# Antibody replacements at the surface of HPr

The target was the phosphocarrier protein HPr from Eubacteriales, a member of a family known for relaying phosphate during bacterial sugar uptake.

Target sequence: MTTRKVIAADIESRYEAPGAELVRIACQFQSRIMLKSGDMHINAKSIMGMMAFRPSKGMEIEITAEGDDEEEAVIGIEAFLKNDQVR

The site combined helices, strands and adjoining loops. The binder was an antibody Fv, numbered here sequentially along each chain.

Starting design: VH: QVQLQQSGPRLVRPSQTLSLTCAISGDSISSSPRLWSWIRQSPSRGLEWLGRTFYAYPWRNDYAVSVKSRITVNPDTSRNQFTLQLNSVTPEDTALYYCAREEFGNNLDGTYLAYWGQGTLVTVSS VL: QSALTQPASVSGSPGQSITISCTGTSSFDIGYNAVSWYQQHPDKAPKVLLYEDSKRPSGVSSRFSGSKSGNTASLTISGLQAEDQADYHCSSFDDDDRIVFGGGTKLTVL

Predicted structure:
Amino acid sequence: MTTRKVIAADIESRYEAPGAELVRIACQFQSRIMLKSGDMHINAKSIMGMMAFRPSKGMEIEITAEGDDEEEAVIGIEAFLKNDQVR
Amino acid sequence: QVQLQQSGPRLVRPSQTLSLTCAISGDSISSSPRLWSWIRQSPSRGLEWLGRTFYAYPWRNDYAVSVKSRITVNPDTSRNQFTLQLNSVTPEDTALYYCAREEFGNNLDGTYLAYWGQGTLVTVSS
Amino acid sequence: QSALTQPASVSGSPGQSITISCTGTSSFDIGYNAVSWYQQHPDKAPKVLLYEDSKRPSGVSSRFSGSKSGNTASLTISGLQAEDQADYHCSSFDDDDRIVFGGGTKLTVL
Repeated sequence: MTTRKVIAADIESRYEAPGAELVRIACQFQSRIMLKSGDMHINAKSIMGMMAFRPSKGMEIEITAEGDDEEEAVIGIEAFLKNDQVR
Repeated sequence: QVQLQQSGPRLVRPSQTLSLTCAISGDSISSSPRLWSWIRQSPSRGLEWLGRTFYAYPWRNDYAVSVKSRITVNPDTSRNQFTLQLNSVTPEDTALYYCAREEFGNNLDGTYLAYWGQGTLVTVSS
Repeated sequence: QSALTQPASVSGSPGQSITISCTGTSSFDIGYNAVSWYQQHPDKAPKVLLYEDSKRPSGVSSRFSGSKSGNTASLTISGLQAEDQADYHCSSFDDDDRIVFGGGTKLTVL
């Protein structure tokens, strides 16, 4: 199980549907991926949950992944939340 | 103040399509994170969630397994309403039908049905 | 057939506390999914009492409380009043975000 905290960038300015894009990225990994902020905890692969979980600039998000590709999953989700493009 | 006003026919013949409309006031159907659901109630089956529509780029649907092959729930953003269509009805579809606004809890741990329409009793009979 | 089991009826006297249970099955475990409770008076639409197992919306009396342990959720009504006589429904979710209701419980206040 791999856990990492990240401060979200202004993702809403770059994507029309940042929640849907996050789900698409999360679904590329086999690991279970959970996002937490305060008392909220959301499955990163659930489009319904992601529509309500709108990460805003400055929001602290804890990423937890569990599975064979858990380290890659955390890196991929962190890159998206920080507005870092992956080549 | 949010209100849901239902309309539609109260008598439908077997094999026909049941169609109901839910008009929304005090909110926009395109609001996020809102979901828009249909529920029915009968003495034999109690409350039964039928399906929802919600906007998550694009509009999406979830349907109950029992009706998935026959149901469509459509948003109508221009009229601020959503509809239920249930095809090929039988007398087993006789029920009191409700629309509802579905909302996430504070921790985003699932949803609940916060606002309900007044209910429409639909009878399926020859 | 509902995957959530509630007693068909419960009764209590004014001022007492009563508890209504809602239990999943081995194939429908509510330990990992939020439970909601609805009150329904005759000829009325259901009204939400609790969500996320135990949280009350604004305007719902603190006499209504909820808990969940393992595969069983409970609604407790303290200080029972005549107007509490109604049907009570629990709900939770399957693995695909579909809502599932319990069979309902008729509460009689004697």

All structures and binding effects described here were computed, and would need to be checked by experiment. Each mutant was built on the best design so far, called the reference, and compared with it.

## Across the heavy-chain loops

Mutant 1 carried heavy-chain L108N in CDR-H3. The starting design could not be placed reliably on HPr, so none of its residues had known contacts. The mutant ranked worse. Its placement was also uncertain, leaving the cost of exchanging a hydrophobic side chain for an amide unexplained.

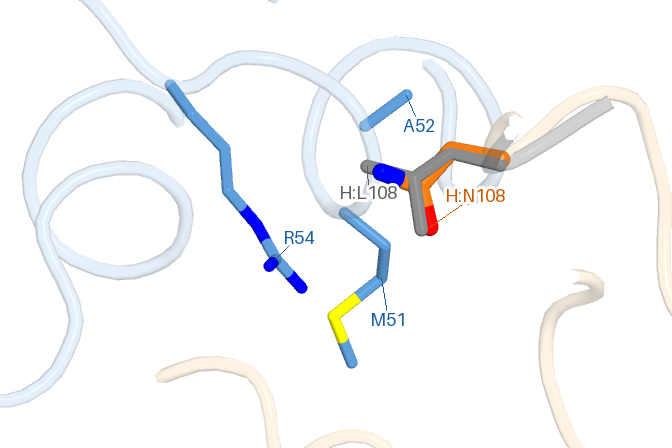
Heavy-chain L108N near target M51, A52 and R54, with the old side chain gray, the new one orange and target residues blue. Here and below, any dashes link polar atoms that lie close in one sampled model; the description keeps to bonds found in a majority of the models.

Mutant 2 combined heavy-chain P33L in CDR-H1 with R60N in CDR-H2, removing a rigid ring and a positive charge. The pair was predicted to be about neutral, and the reference stayed. No dependable binding geometry emerged.

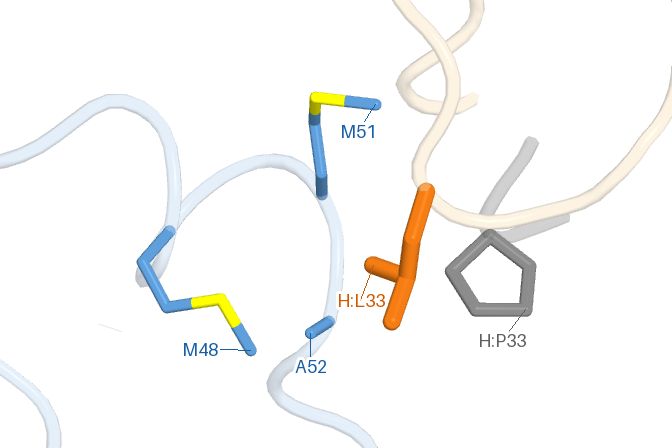
Heavy-chain P33L with target M48, M51 and A52.

In mutant 3, heavy-chain S32W put a bulky indole in place of a small polar CDR-H1 side chain. It scored below the reference, with a model too uncertain to show why.

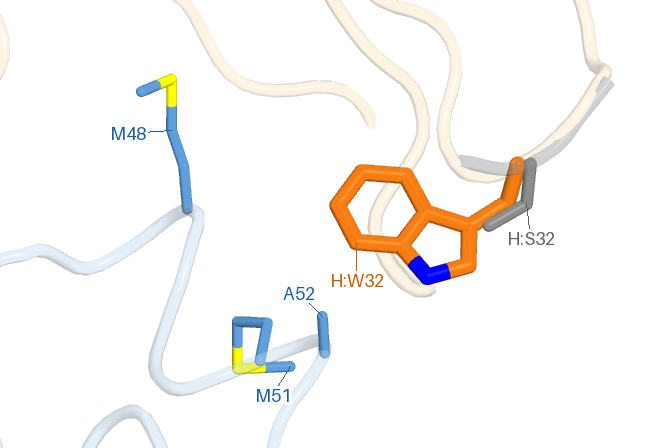
Heavy-chain S32W with target M48, M51 and A52.

Mutant 4 made the hydrophobic CDR-H3 replacements heavy-chain F104L and L108M. It ranked about level with the reference and was not kept. Its orientation on HPr remained unresolved.

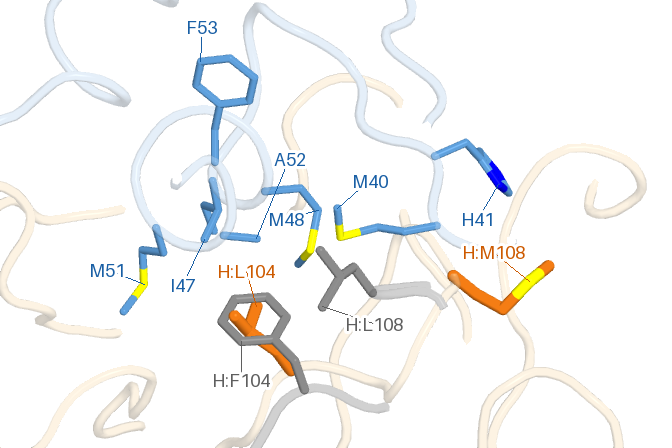
Heavy-chain F104L and L108M among target residues including M40, M48, M51 and F53.

Mutant 5 turned leucines into charged residues through heavy-chain L35K in CDR-H1 and L108D in CDR-H3. It was inferior by the score. Lost hydrophobic surface may have mattered, but there were no trustworthy contacts to support that idea.

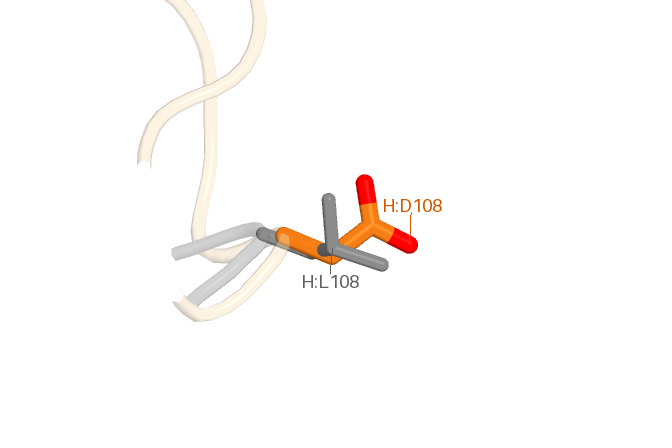
Heavy-chain L108D in close-up.

Mutant 6 removed an aromatic ring from CDR-H2 with heavy-chain F54L and added one to CDR-H3 with D109Y. The combination was predicted to be deleterious. The complex was again poorly defined, and neither replacement could be singled out.

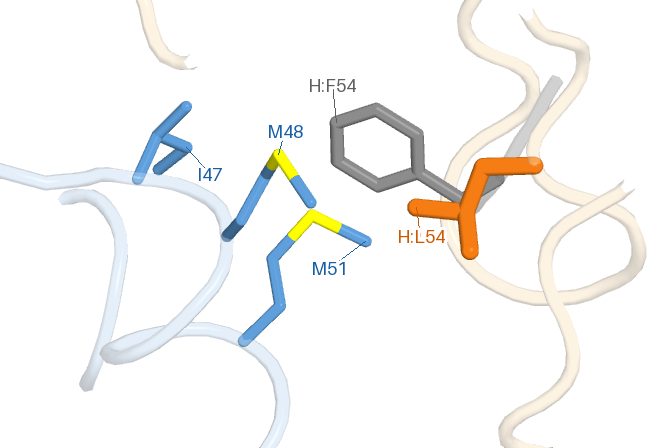
Heavy-chain F54L with target I47, M48 and M51.

Mutant 7, heavy-chain R52Y, exchanged a flexible, positively charged CDR-H2 side chain for an aromatic one. It ranked worse, and no reliable structure was available to explain the drop.

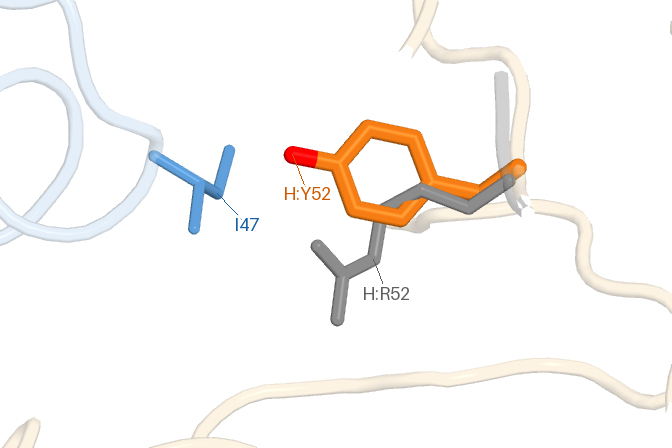
Heavy-chain R52Y beside target I47.

Mutant 8 paired heavy-chain S32G with F54R, adding backbone freedom and a positive charge. It scored below the reference. How it would sit on HPr was unclear.

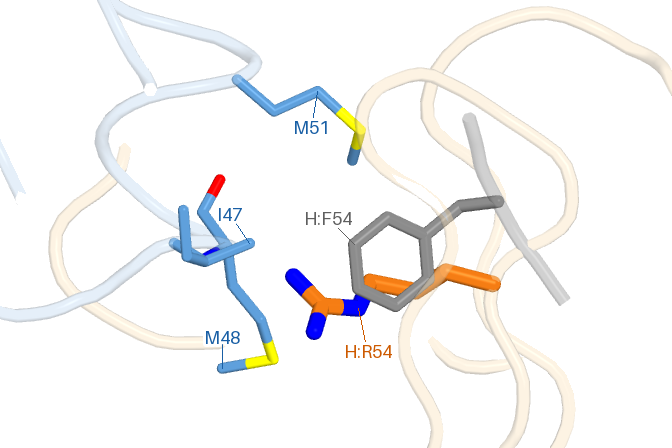
Heavy-chain F54R with target I47, M48 and M51.

Mutant 9 paired heavy-chain L35A with D109N, shortening a CDR-H1 side chain and neutralizing one in CDR-H3. It ranked far better and became the reference.

The model now had a well-defined interface. Heavy-chain A35 only grazed target M48, while heavy-chain N109 rested against target I42 and hydrogen-bonded to the backbone of target N43. An amide can donate a hydrogen bond, unlike a charged carboxylate, and is less costly to bury beside isoleucine. The smaller alanine may also have relieved crowding. Because the replacements came together, their shares of the gain were unknown.

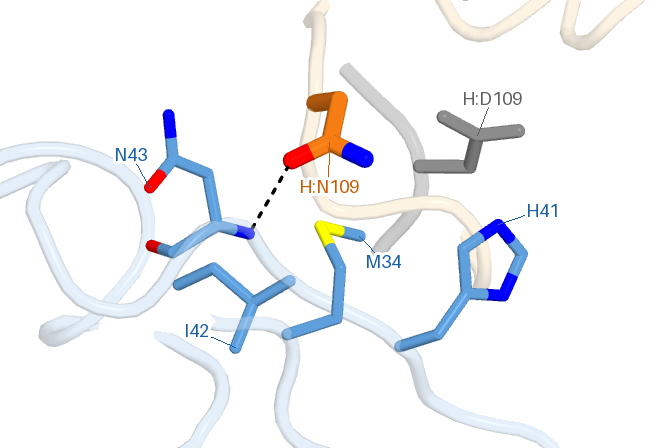
Heavy-chain D109N with target M34, H41, I42 and N43.

## The helical face around target M48 and M51

Mutant 10 combined heavy-chain R34Y in CDR-H1 with light-chain D97M in CDR-L3. The arginine had just brushed target M51, while the aspartate had hydrogen-bonded to target S46 and lain against target M48. The mutant was superior by the score, and both replacements were carried forward.

Heavy-chain Y34 likewise made only glancing contact with target M51. Light-chain M97 gave up the hydrogen bond but still packed against target M48. A nonpolar neighbor plausibly suited that methionine better than a charge did, although the tyrosine could also have contributed.

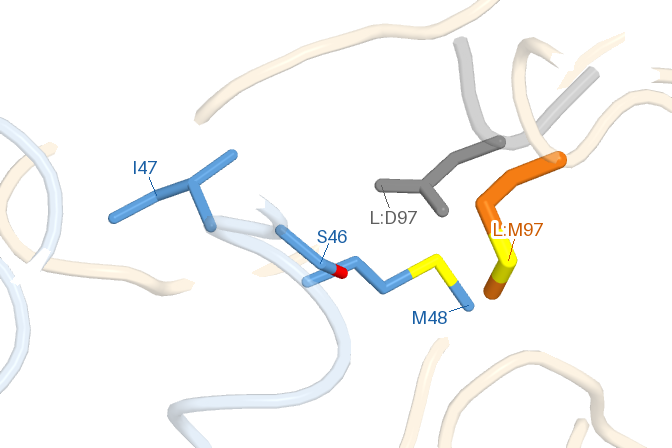
Light-chain D97M with target S46, I47 and M48.

Mutant 11 introduced heavy-chain A56Y in CDR-H2, where alanine had contacted target I47. The replacement was predicted to be beneficial and entered the reference.

The tyrosine reached across target A17, G19, A20, I47, M50 and M51, and hydrogen-bonded to the backbone of G19. Elsewhere, heavy-chain S32 lost its hydrogen bond to target R54. Covering this largely nonpolar patch with a broad ring, while also engaging the target backbone, probably outweighed that loss.

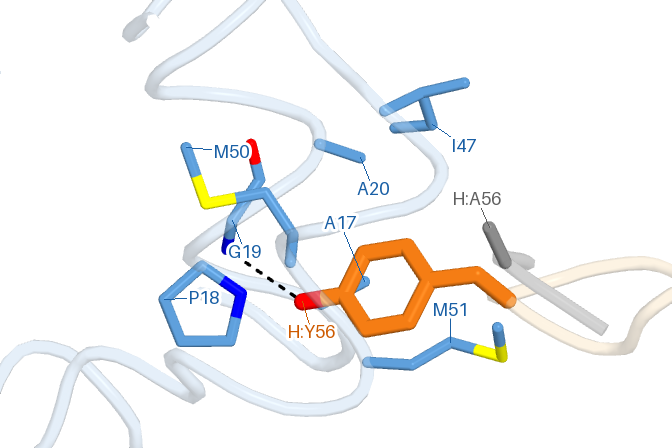
Heavy-chain A56Y with target A17 to A20, I47, M50 and M51.

Mutant 12 joined heavy-chain P33L to E102W in CDR-H3. The proline had sat against target M51 and A52, and the glutamate had scarcely reached target M48. This mutant scored far below the reference.

The antibody shifted on HPr, with heavy-chain L33 meeting target R54 and heavy-chain W102 meeting target M48. Light-chain D95 gained a salt bridge to target R32, packing with target M34 and a backbone hydrogen bond with target N43. However, heavy-chain Y56 lost its contacts with target A17 and M50 and its bond to target G19. Added bulk may have displaced the tyrosine. P33L had appeared in a neutral pair earlier, but on a different reference, so the tryptophan could not take sole blame.

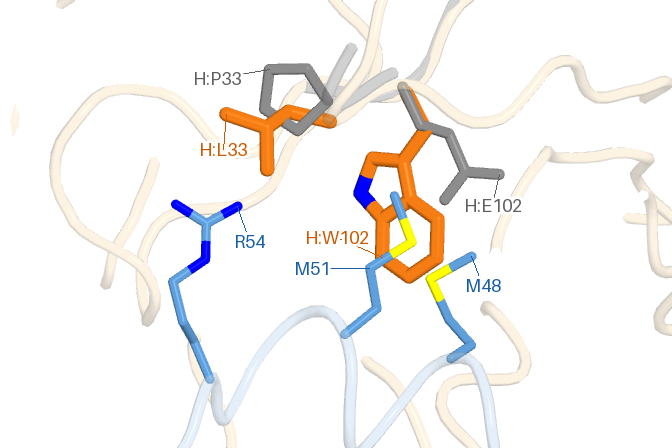
Heavy-chain P33L and E102W with target M48, M51 and R54.

## The target strand at H41 and the neighboring helices

Mutant 13 carried heavy-chain R60K and N109V. The arginine had packed against target I47, while the asparagine had contacted target I42 and bonded to the backbone of target N43. The pair ranked far worse.

Lysine only skimmed target I47. Valine lay along target M40, H41 and I42, but its side chain could form no hydrogen bond. Heavy-chain Y56 also lost its packing with target A17 and its bond to target G19, and heavy-chain Y57 parted from target E16. Extra nonpolar contact on the strand apparently could not offset these losses.

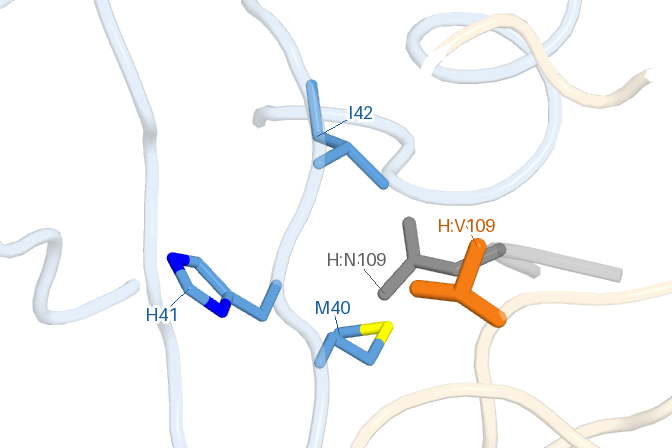
Heavy-chain N109V with target M40, H41 and I42.

Mutant 14 combined heavy-chain R52L with N107Y in CDR-H3. The arginine had leaned on target M48, and the asparagine had both packed against and hydrogen-bonded to target H41. The result was far inferior by the score.

Leucine kept contact with target M48, which heavy-chain A35 now also packed against. The new tyrosine contacted target D39 and H41, bonding backbone to backbone with the latter. Meanwhile, heavy-chain Y56, F104 and N106 lost their packing with target M50, M51 and D39, respectively. The local contacts did not explain so large a drop, which may have reflected this wider loosening.

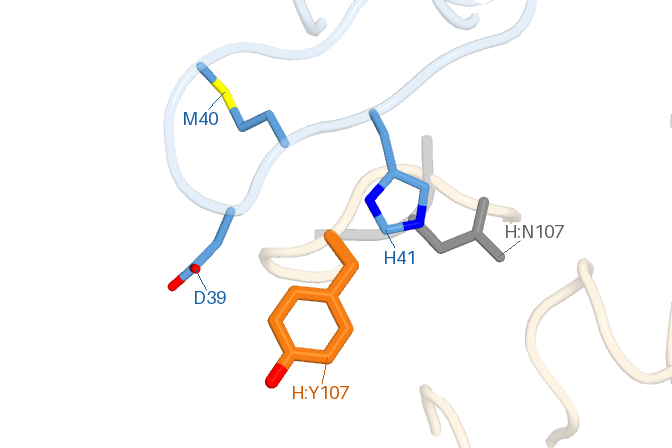
Heavy-chain N107Y with target D39, M40 and H41.

Mutant 15 made heavy-chain Y34L and Y56N. The first tyrosine had lightly touched target M51, while the second had covered the patch between target A17 and M51 and bonded to target G19. The mutant scored below the reference.

Heavy-chain L34 remained at the fringe of target M51. Heavy-chain N56 hydrogen-bonded to the backbone of target I47 but packed only against that residue and target M51. Reduced coverage was the likelier cause, in line with tyrosine's earlier advantage over alanine, though the replacements were not separated.

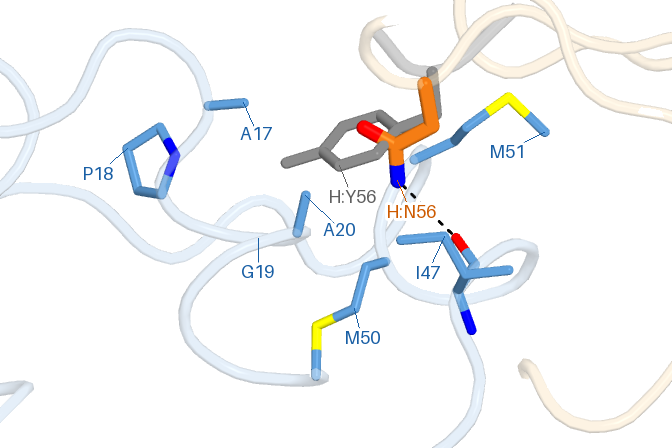
Heavy-chain Y56N with target A17 to A20, I47, M50 and M51.

Mutant 16 paired heavy-chain R60Y with N106T in CDR-H3. The arginine had contacted target I47, while the asparagine had rested on target D39 and shared a backbone-to-backbone hydrogen bond with target H41. The pair was predicted to be strongly deleterious.

Tyrosine still met target I47, but threonine lost the backbone bond and merely brushed target D39 and M40. Heavy-chain N107 traded its previous contacts with target H41 for a bond between their backbones. Heavy-chain F104 lost target M51, although heavy-chain A35 gained packing with target M48. Threonine branches close to the backbone and may have reshaped the loop, but an effect of R60Y could not be excluded.

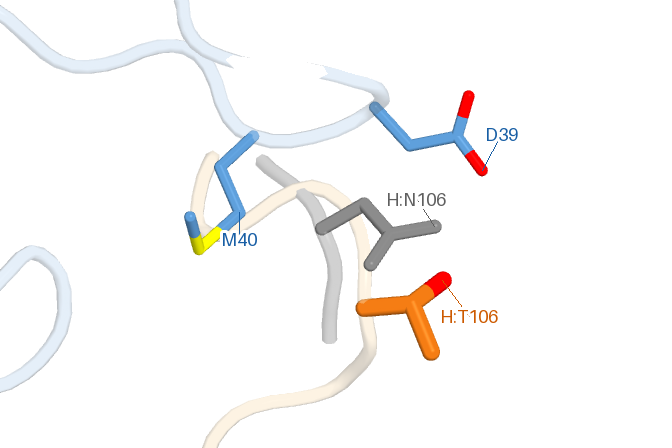
Heavy-chain N106T with target D39 and M40.

Mutant 17 carried heavy-chain N106P alone, replacing the same asparagine that had engaged target D39 and H41. It ranked worse.

Proline lost those contacts and only grazed target M40. Heavy-chain N107 lost its packing and hydrogen bond with target H41, and heavy-chain L108 lost its backbone bond to that residue. New packing of heavy-chain A35 with target M48, and of light-chain Y32 with target H41, did not compensate. Proline lacks a backbone NH and restricts loop shape, so it probably disturbed the pairing of CDR-H3 with the strand.

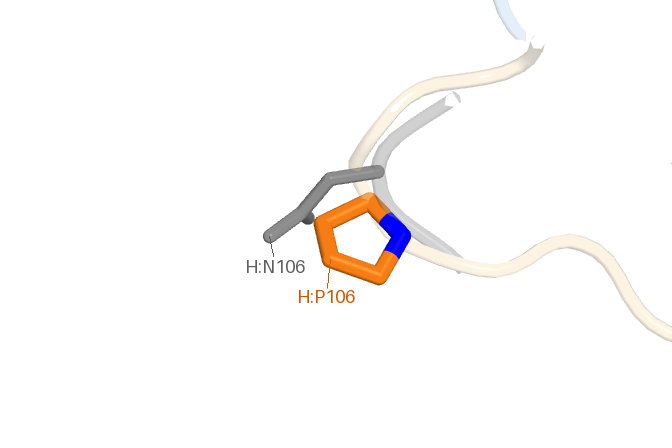
Heavy-chain N106P in close-up.

## The whole interface

The best design overall was mutant 11, carrying heavy-chain R34Y, L35A, A56Y and D109N with light-chain D97M. It ranked far better than the start, and its interface was predicted with confidence.

Final design: VH: QVQLQQSGPRLVRPSQTLSLTCAISGDSISSSPYAWSWIRQSPSRGLEWLGRTFYYYPWRNDYAVSVKSRITVNPDTSRNQFTLQLNSVTPEDTALYYCAREEFGNNLNGTYLAYWGQGTLVTVSS VL: QSALTQPASVSGSPGQSITISCTGTSSFDIGYNAVSWYQQHPDKAPKVLLYEDSKRPSGVSSRFSGSKSGNTASLTISGLQAEDQADYHCSSFDDDMRIVFGGGTKLTVL

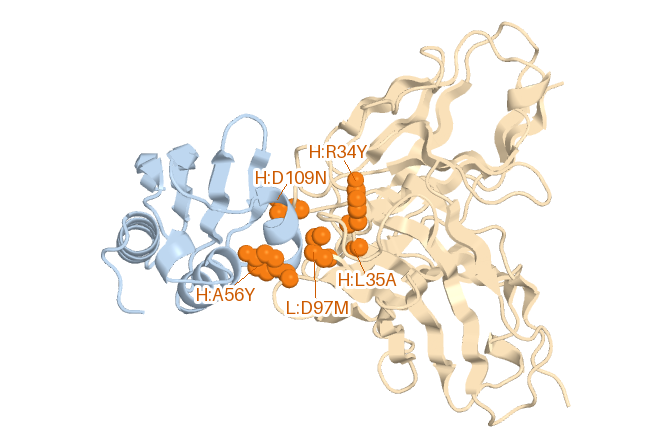
The final complex, with the target pale blue, the binder pale orange and side chains that differ from the start as orange spheres.

On the target helices, the predictions favored broad aromatic and nonpolar coverage. Tyrosine at heavy-chain position 56 had the clearest support, since it was introduced alone. Heavy-chain P33, F54 and F104 covered the stretch from target I47 to A52, and heavy-chain Y57 met target E16 and A17. Heavy-chain R52 and light-chain M97 packed against target M48, and heavy-chain R60 against target I47.

Along the target strand, the predictions favored a CDR-H3 able to hydrogen-bond to target H41 and N43, with asparagines at heavy-chain positions 106, 107 and 109. Between them, hydrophobic heavy-chain L108 reached target M40, I42, A52 and F53. A small residue at heavy-chain position 35 was favored jointly with N109.

The predictions argued against a polar or charged residue at heavy-chain position 108, proline at 106 and a small side chain at 56. They also disfavored replacing heavy-chain R52. Evidence from paired replacements alone cautioned against extra bulk at heavy-chain positions 33, 102 and 107, branching near the backbone at 106 and 109, and replacing R60 in the defined interface. New contacts did not improve the ranking when they came at the expense of heavy-chain Y56 packing or the strand pairing of CDR-H3.